# Designing a nanobody against a bacterial tetratricopeptide repeat protein

The target is a bacterial tetratricopeptide repeat protein, or possibly one domain of it: MCPCITDFDGRSGWSRLAAEMTELDDALKQALTLGRAYYLKKEYARAEPYLVQVVEQHQSFADVYNMLGIVYHDQGQYQRAQRAFEAALRINPGYTDAALNLAVLYNDTGKYQAARDVYRQALDHSGAAPGQLDRFVKGKLANMYADLGEVWLSAGLYPEAVREYQRALELCPTFVDIRAKLANAHRDSGARDLAIAEYEEIVRQNPGFIPARLSLGLALQAAGRRDEAVGHWRAVLDLSPGNRSAEMYLKLAGADGAGEGRAP

The starting binder is a nanobody (VHH) of 119 residues: EVQLVESGGGVVQPGGSLRLSCAASGSTFSSSSLAWYRQAPGKQRELVALITTGGSTASADSVKGRFTISRVNAKDTVYLQMNSLRPEDTALYYCYMGFFRGGTTYSYWGQGTLVTVSS

The predicted pose of the binder on its target:
Amino acid sequence: MCPCITDFDGRSGWSRLAAEMTELDDALKQALTLGRAYYLKKEYARAEPYLVQVVEQHQSFADVYNMLGIVYHDQGQYQRAQRAFEAALRINPGYTDAALNLAVLYNDTGKYQAARDVYRQALDHSGAAPGQLDRFVKGKLANMYADLGEVWLSAGLYPEAVREYQRALELCPTFVDIRAKLANAHRDSGARDLAIAEYEEIVRQNPGFIPARLSLGLALQAAGRRDEAVGHWRAVLDLSPGNRSAEMYLKLAGADGAGEGRAP
Amino acid sequence: EVQLVESGGGVVQPGGSLRLSCAASGSTFSSSSLAWYRQAPGKQRELVALITTGGSTASADSVKGRFTISRVNAKDTVYLQMNSLRPEDTALYYCYMGFFRGGTTYSYWGQGTLVTVSS
Repeated sequence: MCPCITDFDGRSGWSRLAAEMTELDDALKQALTLGRAYYLKKEYARAEPYLVQVVEQHQSFADVYNMLGIVYHDQGQYQRAQRAFEAALRINPGYTDAALNLAVLYNDTGKYQAARDVYRQALDHSGAAPGQLDRFVKGKLANMYADLGEVWLSAGLYPEAVREYQRALELCPTFVDIRAKLANAHRDSGARDLAIAEYEEIVRQNPGFIPARLSLGLALQAAGRRDEAVGHWRAVLDLSPGNRSAEMYLKLAGADGAGEGRAP
Repeated sequence: EVQLVESGGGVVQPGGSLRLSCAASGSTFSSSSLAWYRQAPGKQRELVALITTGGSTASADSVKGRFTISRVNAKDTVYLQMNSLRPEDTALYYCYMGFFRGGTTYSYWGQGTLVTVSS
């Protein structure tokens, strides 16, 4: 029989909790069973007193603390949520779900460096290197780093945003949506050659990604590389005849009828 | 050590009310989880209501809206107000106190007080 599912799809976590339940007396089993049932229905206000009673009497169940953290976070009780996730990590320092949840909470409350630190600590304790993470975990983490990058970008802090996008791409080098965000951040911060390099990599990985070809063309034209820009805009028209942006850019470059125009 | 003494049980007609009390001895009451359980003839003991150290409460769906648990830490006493009683509420009612100290879980049970609802 294949043990097909582990840590992050929910079944492995519930199997651990079920084993822990066999060690509880009948009174605590009832409280935990009811609290979990309400939790699974997302009736968090009803779940909370049951789950609290379990942890008041048995403080070694990291899974119950993680559930409480989610309950408190959903209710906007961020300090209680933080303490619950921290308790889960004290019990099990390699508890990746709790670390991810605490990282999300830190992001939601503006503590972006703490988010990064707590996740890295959990990876270290679990023994998982970034290259050894399963694909689902890598994708979730890459999107978390990209969300951190968006927060930095909205504050006008380009070096910080770039760093987070680069960490996301270390985990998932083929997420062209994140690479486009990195390219746009370089463009908007004035690092034009870096923006061109990233747009070129998007086009290499996904030659049909029209937004990147349009943006690459604009960046190339601004760098005085008009013939290359025209090539990309013509490729857009091959992919999407009548594309208004490509037609406009070719017209402005003097290349709309003959493929050859005046040099900029 | 910890002793729990229930009182307030008795015979009551359907629709009636009773208030159960449980007095605790010992120094840990205010830091303890408290609950009421009941055991009907031929059934396993089941959770009726609980109250946390912070005062949050929950009750079983079968008694929701009819039973209210409360605690008075100054008296070391937990209560169960039982309204709109039904014959199916007939059971032996147990006070429960639990806490965690020094890495160990402690659980204490009263001897129970009988509630009989005549149909």

Residues are numbered sequentially along each chain, not by an antibody convention. All structures and effects described here come from a structural model, and although plausible, they have not been checked by experiment.

The site is mostly helical. On the target, it includes Asp25, Ala27, Gln30, Tyr38 and a stretch from Arg46 to Gln59. The nanobody's CDR1 and CDR3 loops gather around target Gln53, Glu56 and Gln57, while CDR2 runs along target Pro49 to Glu56. The framework reaches target Ala27, Gln30, Tyr38, Arg46 and Tyr50.

## Design 1: A35V

Binder Ala35, in CDR1, only grazes target Gln53. What happens when its methyl group grows into a branched hydrophobic side chain?

Result: Computed binding goes down sharply, and the model can no longer place the nanobody with confidence. Valine may be too bulky or too nonpolar for a position beside a glutamine amide.

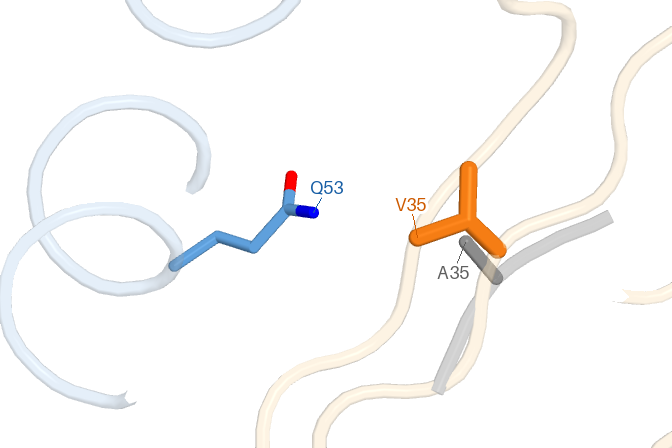
A35V is shown near target Gln53, with the old side chain in gray, the new one in orange and the target's residues in blue. The close-ups each come from a single predicted structure, whose polar contacts are dashed; the text follows the consensus of the predictions, so the two can differ.

## Design 2: L34R

Binder Leu34, also in CDR1, hydrogen-bonds to target Gln53 through its backbone. Does the side chain matter when the main chain makes the contact?

Result: Predicted binding is reduced. Arg34 has no consistent contact with the target, and binder Ser33 stops resting against target Gln57. This side chain usually points into a nanobody's core, so a charge here probably disturbs the shape of CDR1.

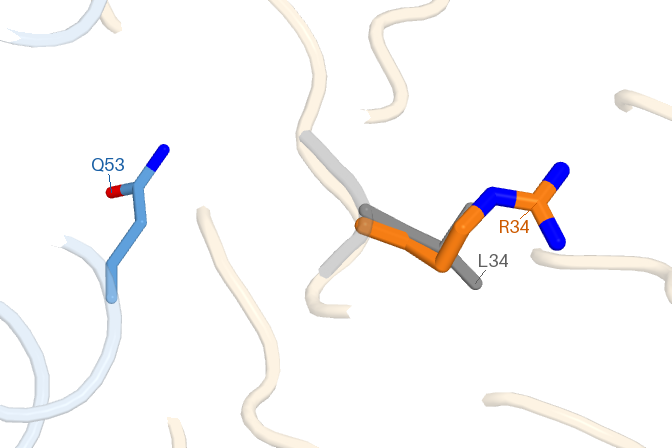
A close-up shows L34R with target Gln53.

## Design 3: S33N

Binder Ser33, in CDR1, nestles against target Gln53 and Gln57 and hydrogen-bonds to Glu56. How does asparagine, also polar but larger, compare?

Result: Predicted affinity is much lower, and no reliable binding arrangement emerges. An amide can form hydrogen bonds, but it may not fit the space that serine occupies among these target side chains.

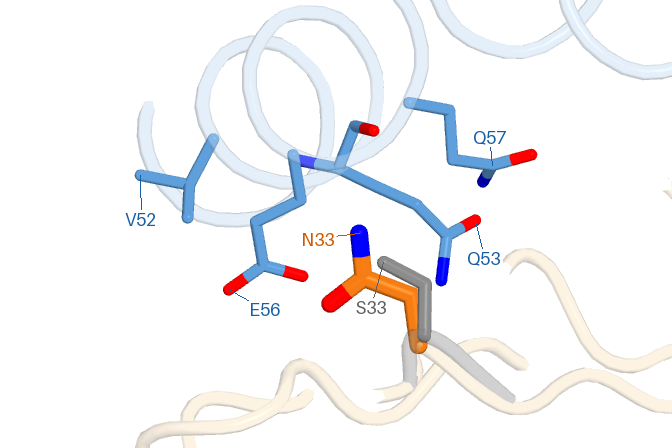
S33N is laid onto the earlier design's pose, beside target Val52, Gln53, Glu56 and Gln57.

## Design 4: S33T

Threonine keeps the hydroxyl that binder Ser33 offers to target Glu56 and adds a methyl group near Gln53 and Gln57. What does this smaller step do?

Result: Predicted binding is greatly reduced, again without a trustworthy pose. A hydroxyl alone is evidently not enough, and the extra branch probably crowds its neighbors or turns the hydroxyl away.

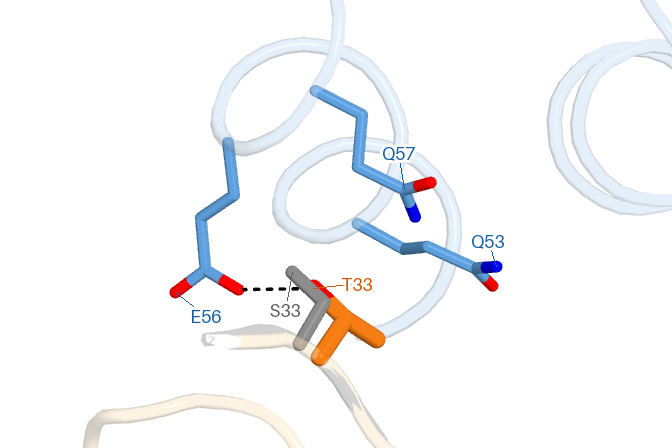
S33T appears with target Gln53, Glu56 and Gln57.

## Design 5: F100N

Binder Phe100, in CDR3, lies against target Gln57 and Gln59. What follows from trading its aromatic ring for a small amide?

Result: Computed binding goes up, and this becomes the best design so far. Asn100 still touches both glutamines and adds a hydrogen bond to the backbone of target Gln57. This polar patch seems to suit a hydrogen-bonding partner better than a hydrophobic ring.

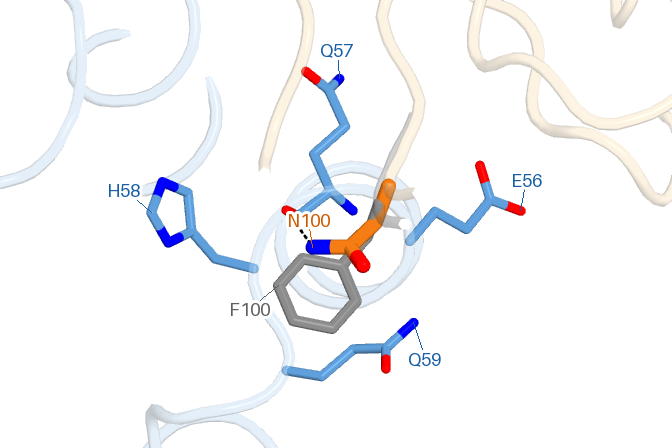
F100N is drawn with target Glu56, Gln57, His58 and Gln59.

## Design 6: S33G/G54Y

Binder Ser33 contacts target Gln53, Glu56 and Gln57, while binder Gly54, in CDR2, just brushes Glu56. What if the first loses its side chain and the second gains a large one?

Result: Predicted affinity is far lower than for the best design so far, and the model finds no convincing pose. Glycine removes the hydroxyl that bonds to Glu56, and tyrosine may strain the CDR2 turn. Either mutation could be responsible.

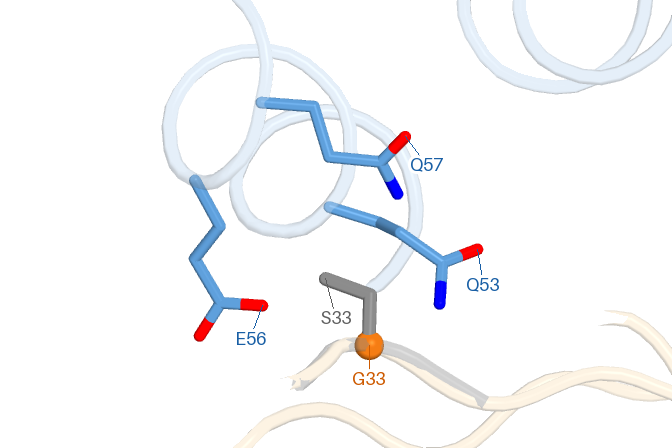
The S33G mutation is shown with target Gln53, Glu56 and Gln57.

## Design 7: T53A

Binder Thr53, in CDR2, presses against target Glu56 and hydrogen-bonds to it through both backbone and side chain. How does alanine fare there?

Result: Computed binding goes down steeply. Ala53 keeps only the backbone bond. In CDR1, Ser33 also loses touch with target Gln57, and Leu34 loses its backbone bond to target Gln53. The side chain at binder position 53 may therefore help seat the neighboring loop.

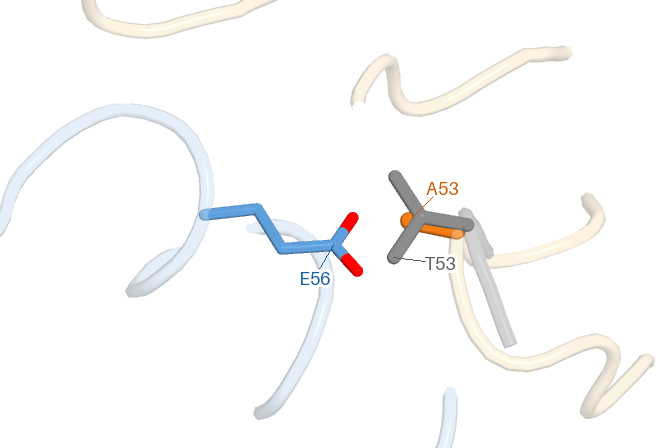
A close-up shows T53A beside target Glu56.

## Design 8: T53I/F99N

Isoleucine is branched like binder Thr53 but lacks the hydroxyl that bonds to target Glu56. Binder Phe99, in CDR3, only skims target Glu56 and Gln57. What do the two mutations do together?

Result: Predicted binding is improved, so both join F100N in the best design so far. Ile53 keeps the backbone bond and close contact with Glu56, while Asn99 just grazes Gln57. Binder Leu47 now leans on target Gln30, and the backbone of binder Ile51 bonds to target Gln53.

Neither mutation can be credited alone. Still, the hydroxyl at binder position 53 is dispensable in this combination, which suggests that alanine mainly lacked bulk.

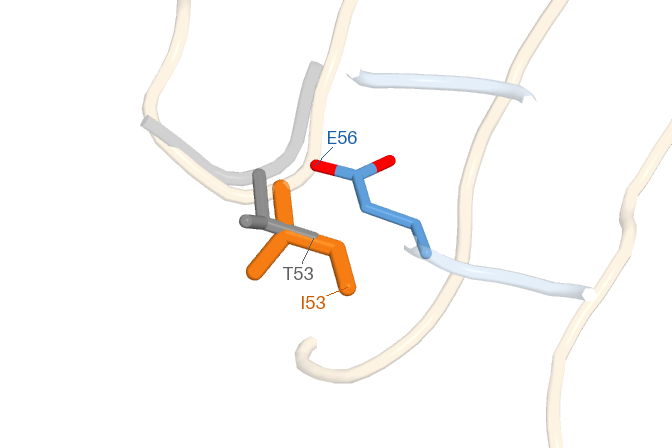
The T53I mutation is drawn with target Glu56.

## Design 9: S33A/N100Y

Binder Ser33 bonds to target Glu56 between Gln53 and Gln57. Binder Asn100 now touches target Gln57 and Gln59, bonding to the backbone of the first and also to the second. What comes of alanine and tyrosine in their places?

Result: Predicted affinity is much lower. Both new residues still touch their glutamines, but neither keeps its hydrogen bonds, and binder Thr105 loses a contact with target His58. The lost bonds are a likely cause, though the share of each mutation is unknown.

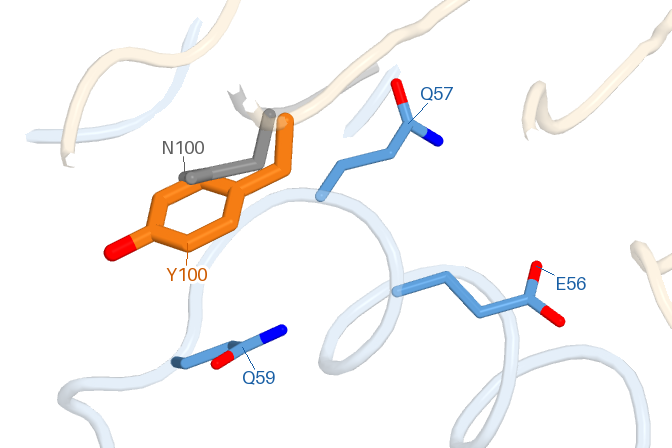
The N100Y mutation appears with target Glu56, Gln57 and Gln59.

## Design 10: I51T

Binder Ile51, in CDR2, reaches target Gln53 through a backbone hydrogen bond. What is the effect of a smaller, more polar side chain?

Result: Predicted binding is essentially unchanged, and the best design so far keeps isoleucine. Thr51 makes the same backbone bond, although binder Leu47 no longer leans on target Gln30. Threonine's similar branching probably preserves the local backbone shape.

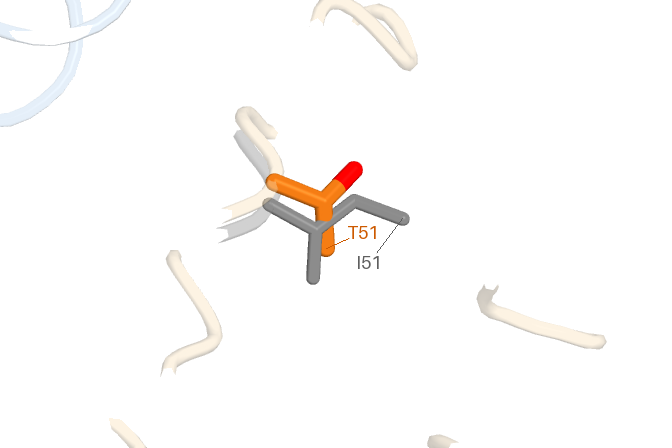
I51T is shown with no target residue close enough to be drawn.

## Design 11: L34R

Binder Leu34 still bonds to target Gln53 through its backbone, but the nanobody now carries T53I/F99N/F100N. How does arginine behave in this setting?

Result: Computed binding goes down, as it did before. Arg34 makes only glancing contact with Gln53, binder Ser33 slips off target Gln57, and binder Ile51 loses its backbone bond to Gln53. The repeat supports the idea that leucine holds this part of the nanobody in shape.

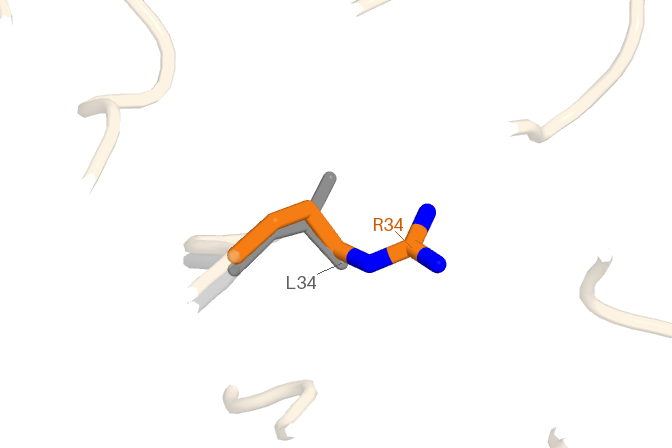
L34R is shown with no target residue near enough to appear.

## Design 12: Y96I

Binder Tyr96, at the base of CDR3, rests on target Ala27 and hydrogen-bonds to target Gln57. What happens with a shorter, purely hydrophobic residue?

Result: Predicted binding is strongly reduced, and the nanobody's placement becomes uncertain. Tyrosine links two parts of the site with its ring and hydroxyl, and isoleucine probably lacks both the reach and the polar tip to do so.

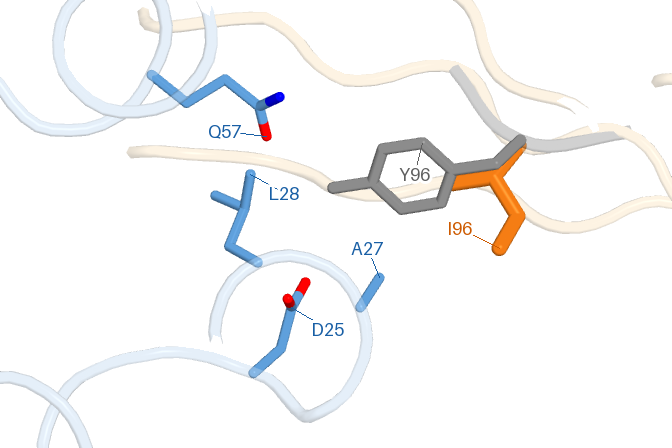
Y96I is laid onto the earlier design's pose, with target Asp25, Ala27, Leu28 and Gln57.

## Design 13: Y96T/T105I

Binder Tyr96 spans target Ala27 and Gln57. Binder Thr105, also in CDR3, bonds to the backbone of Gln57 and touches Gln57 and His58. What if position 96 gets a short hydroxyl side chain while position 105 loses one?

Result: Predicted affinity is far lower, and the nanobody adopts a different pose. Thr96 makes no lasting target contact. Ile105 lies against target Ile70, His73, Phe85 and Asn101, with backbone bonds to Asn101 and Lys140.

Losing the bonds to Gln57 may release the original pose, though the mutations cannot be separated. New contacts elsewhere do not by themselves make a better design.

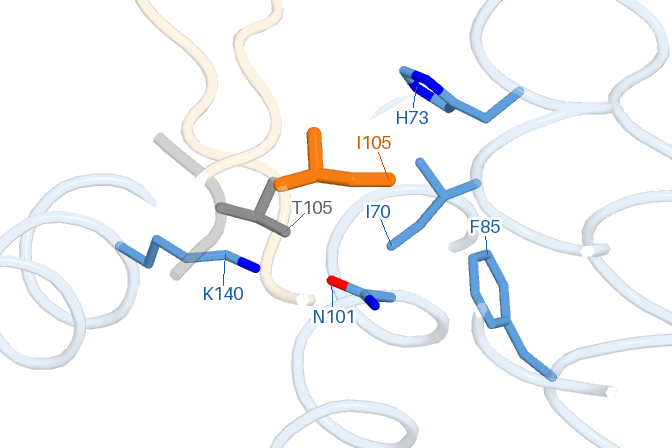
T105I is shown with target Ile70, His73, Phe85, Asn101 and Lys140, with the earlier binder laid onto this variant's pose.

## Design 14: I53R

Binder Ile53 sits against target Glu56 and bonds to it through the backbone. What does a positive charge do next to this acidic residue?

Result: Computed binding goes down by a wide margin. Arg53 keeps both contacts but forms no salt bridge. Binder Ser33 loses target Gln57, and binder Ile51 loses its bond to target Gln53. Taken with the alanine, threonine and isoleucine designs, this suggests that a compact, branched shape matters more here than opposite charge.

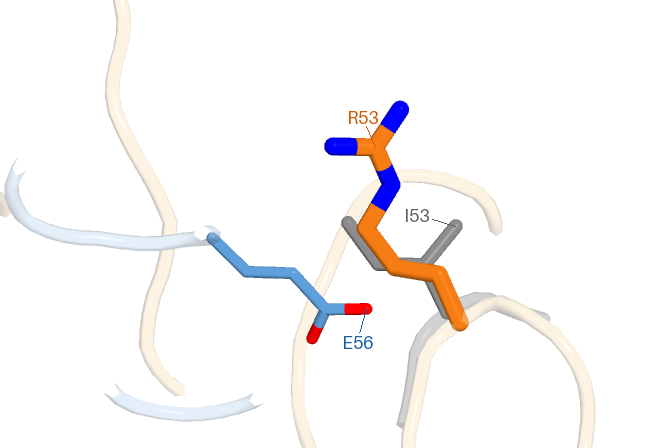
A close-up shows I53R with target Glu56.

## Design 15: A35S

Binder Ala35 makes only faint contact with target Gln53. What changes when it gains a hydroxyl?

Result: Predicted affinity is higher, making this the best design so far. Ser35 hydrogen-bonds to Gln53, while binder Thr105 gives up its contact with target His58. Unlike valine, serine adds little bulk and offers the glutamine a polar partner, which probably explains their opposite outcomes.

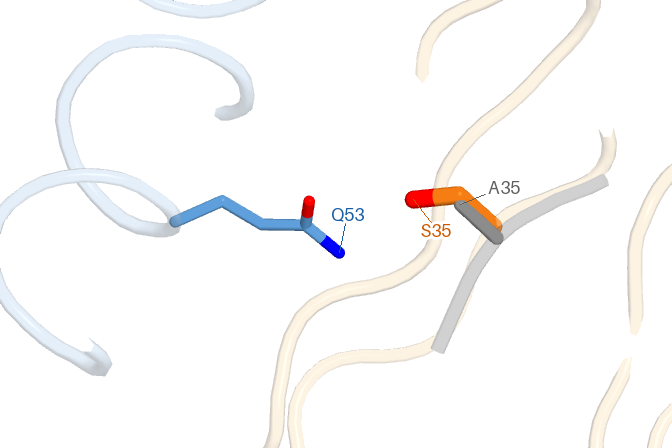
A35S is drawn with target Gln53.

## The final design

The best design overall carries A35S/T53I/F99N/F100N: EVQLVESGGGVVQPGGSLRLSCAASGSTFSSSSLSWYRQAPGKQRELVALITIGGSTASADSVKGRFTISRVNAKDTVYLQMNSLRPEDTALYYCYMGNNRGGTTYSYWGQGTLVTVSS

Its predicted binding is greatly improved over the start, although the model is only moderately confident of the interface.

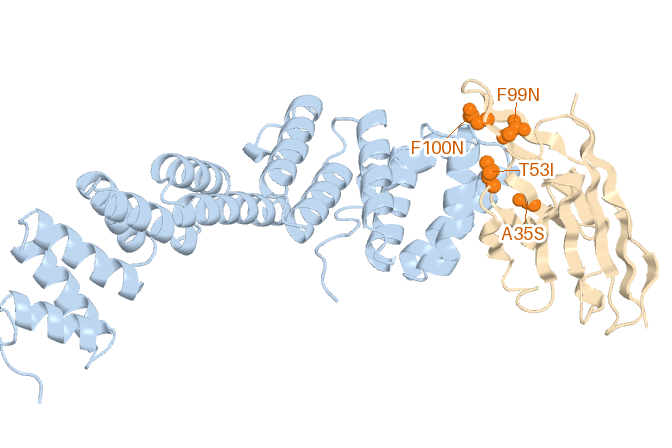
The final complex shows the target in pale blue, the binder in pale orange and the side chains that differ from the start as orange spheres.

## What this target wants from a binder

The predictions favor a close, hydrogen-bonded fit around target Gln53, Glu56 and Gln57. On the binder, that means serine at 33 and 35, tyrosine at 96 to link target Ala27 with Gln57, and asparagine at 100 to reach the Gln57 backbone. Thr105 bonds to that backbone too, though it was never changed alone.

Shape appears to matter at other binder positions. The predictions favor leucine at 34 and a compact, branched residue at 53, where isoleucine arrived together with Asn99. Position 51 accepts isoleucine or threonine.

The rest of the modelled interface was not varied. Binder Leu47, Leu50, Thr52, Ser56 and Ala58 cover the patch around target Pro49 and Tyr50. Binder Tyr37 and Trp109 rest on target Ala27, and binder Asp61 forms a salt bridge with target Arg46.

The predictions argue against replacing Ser33, shortening Tyr96, putting valine at 35, returning to an aromatic ring at 100, shrinking 53 to alanine, or placing arginine at 34 or 53.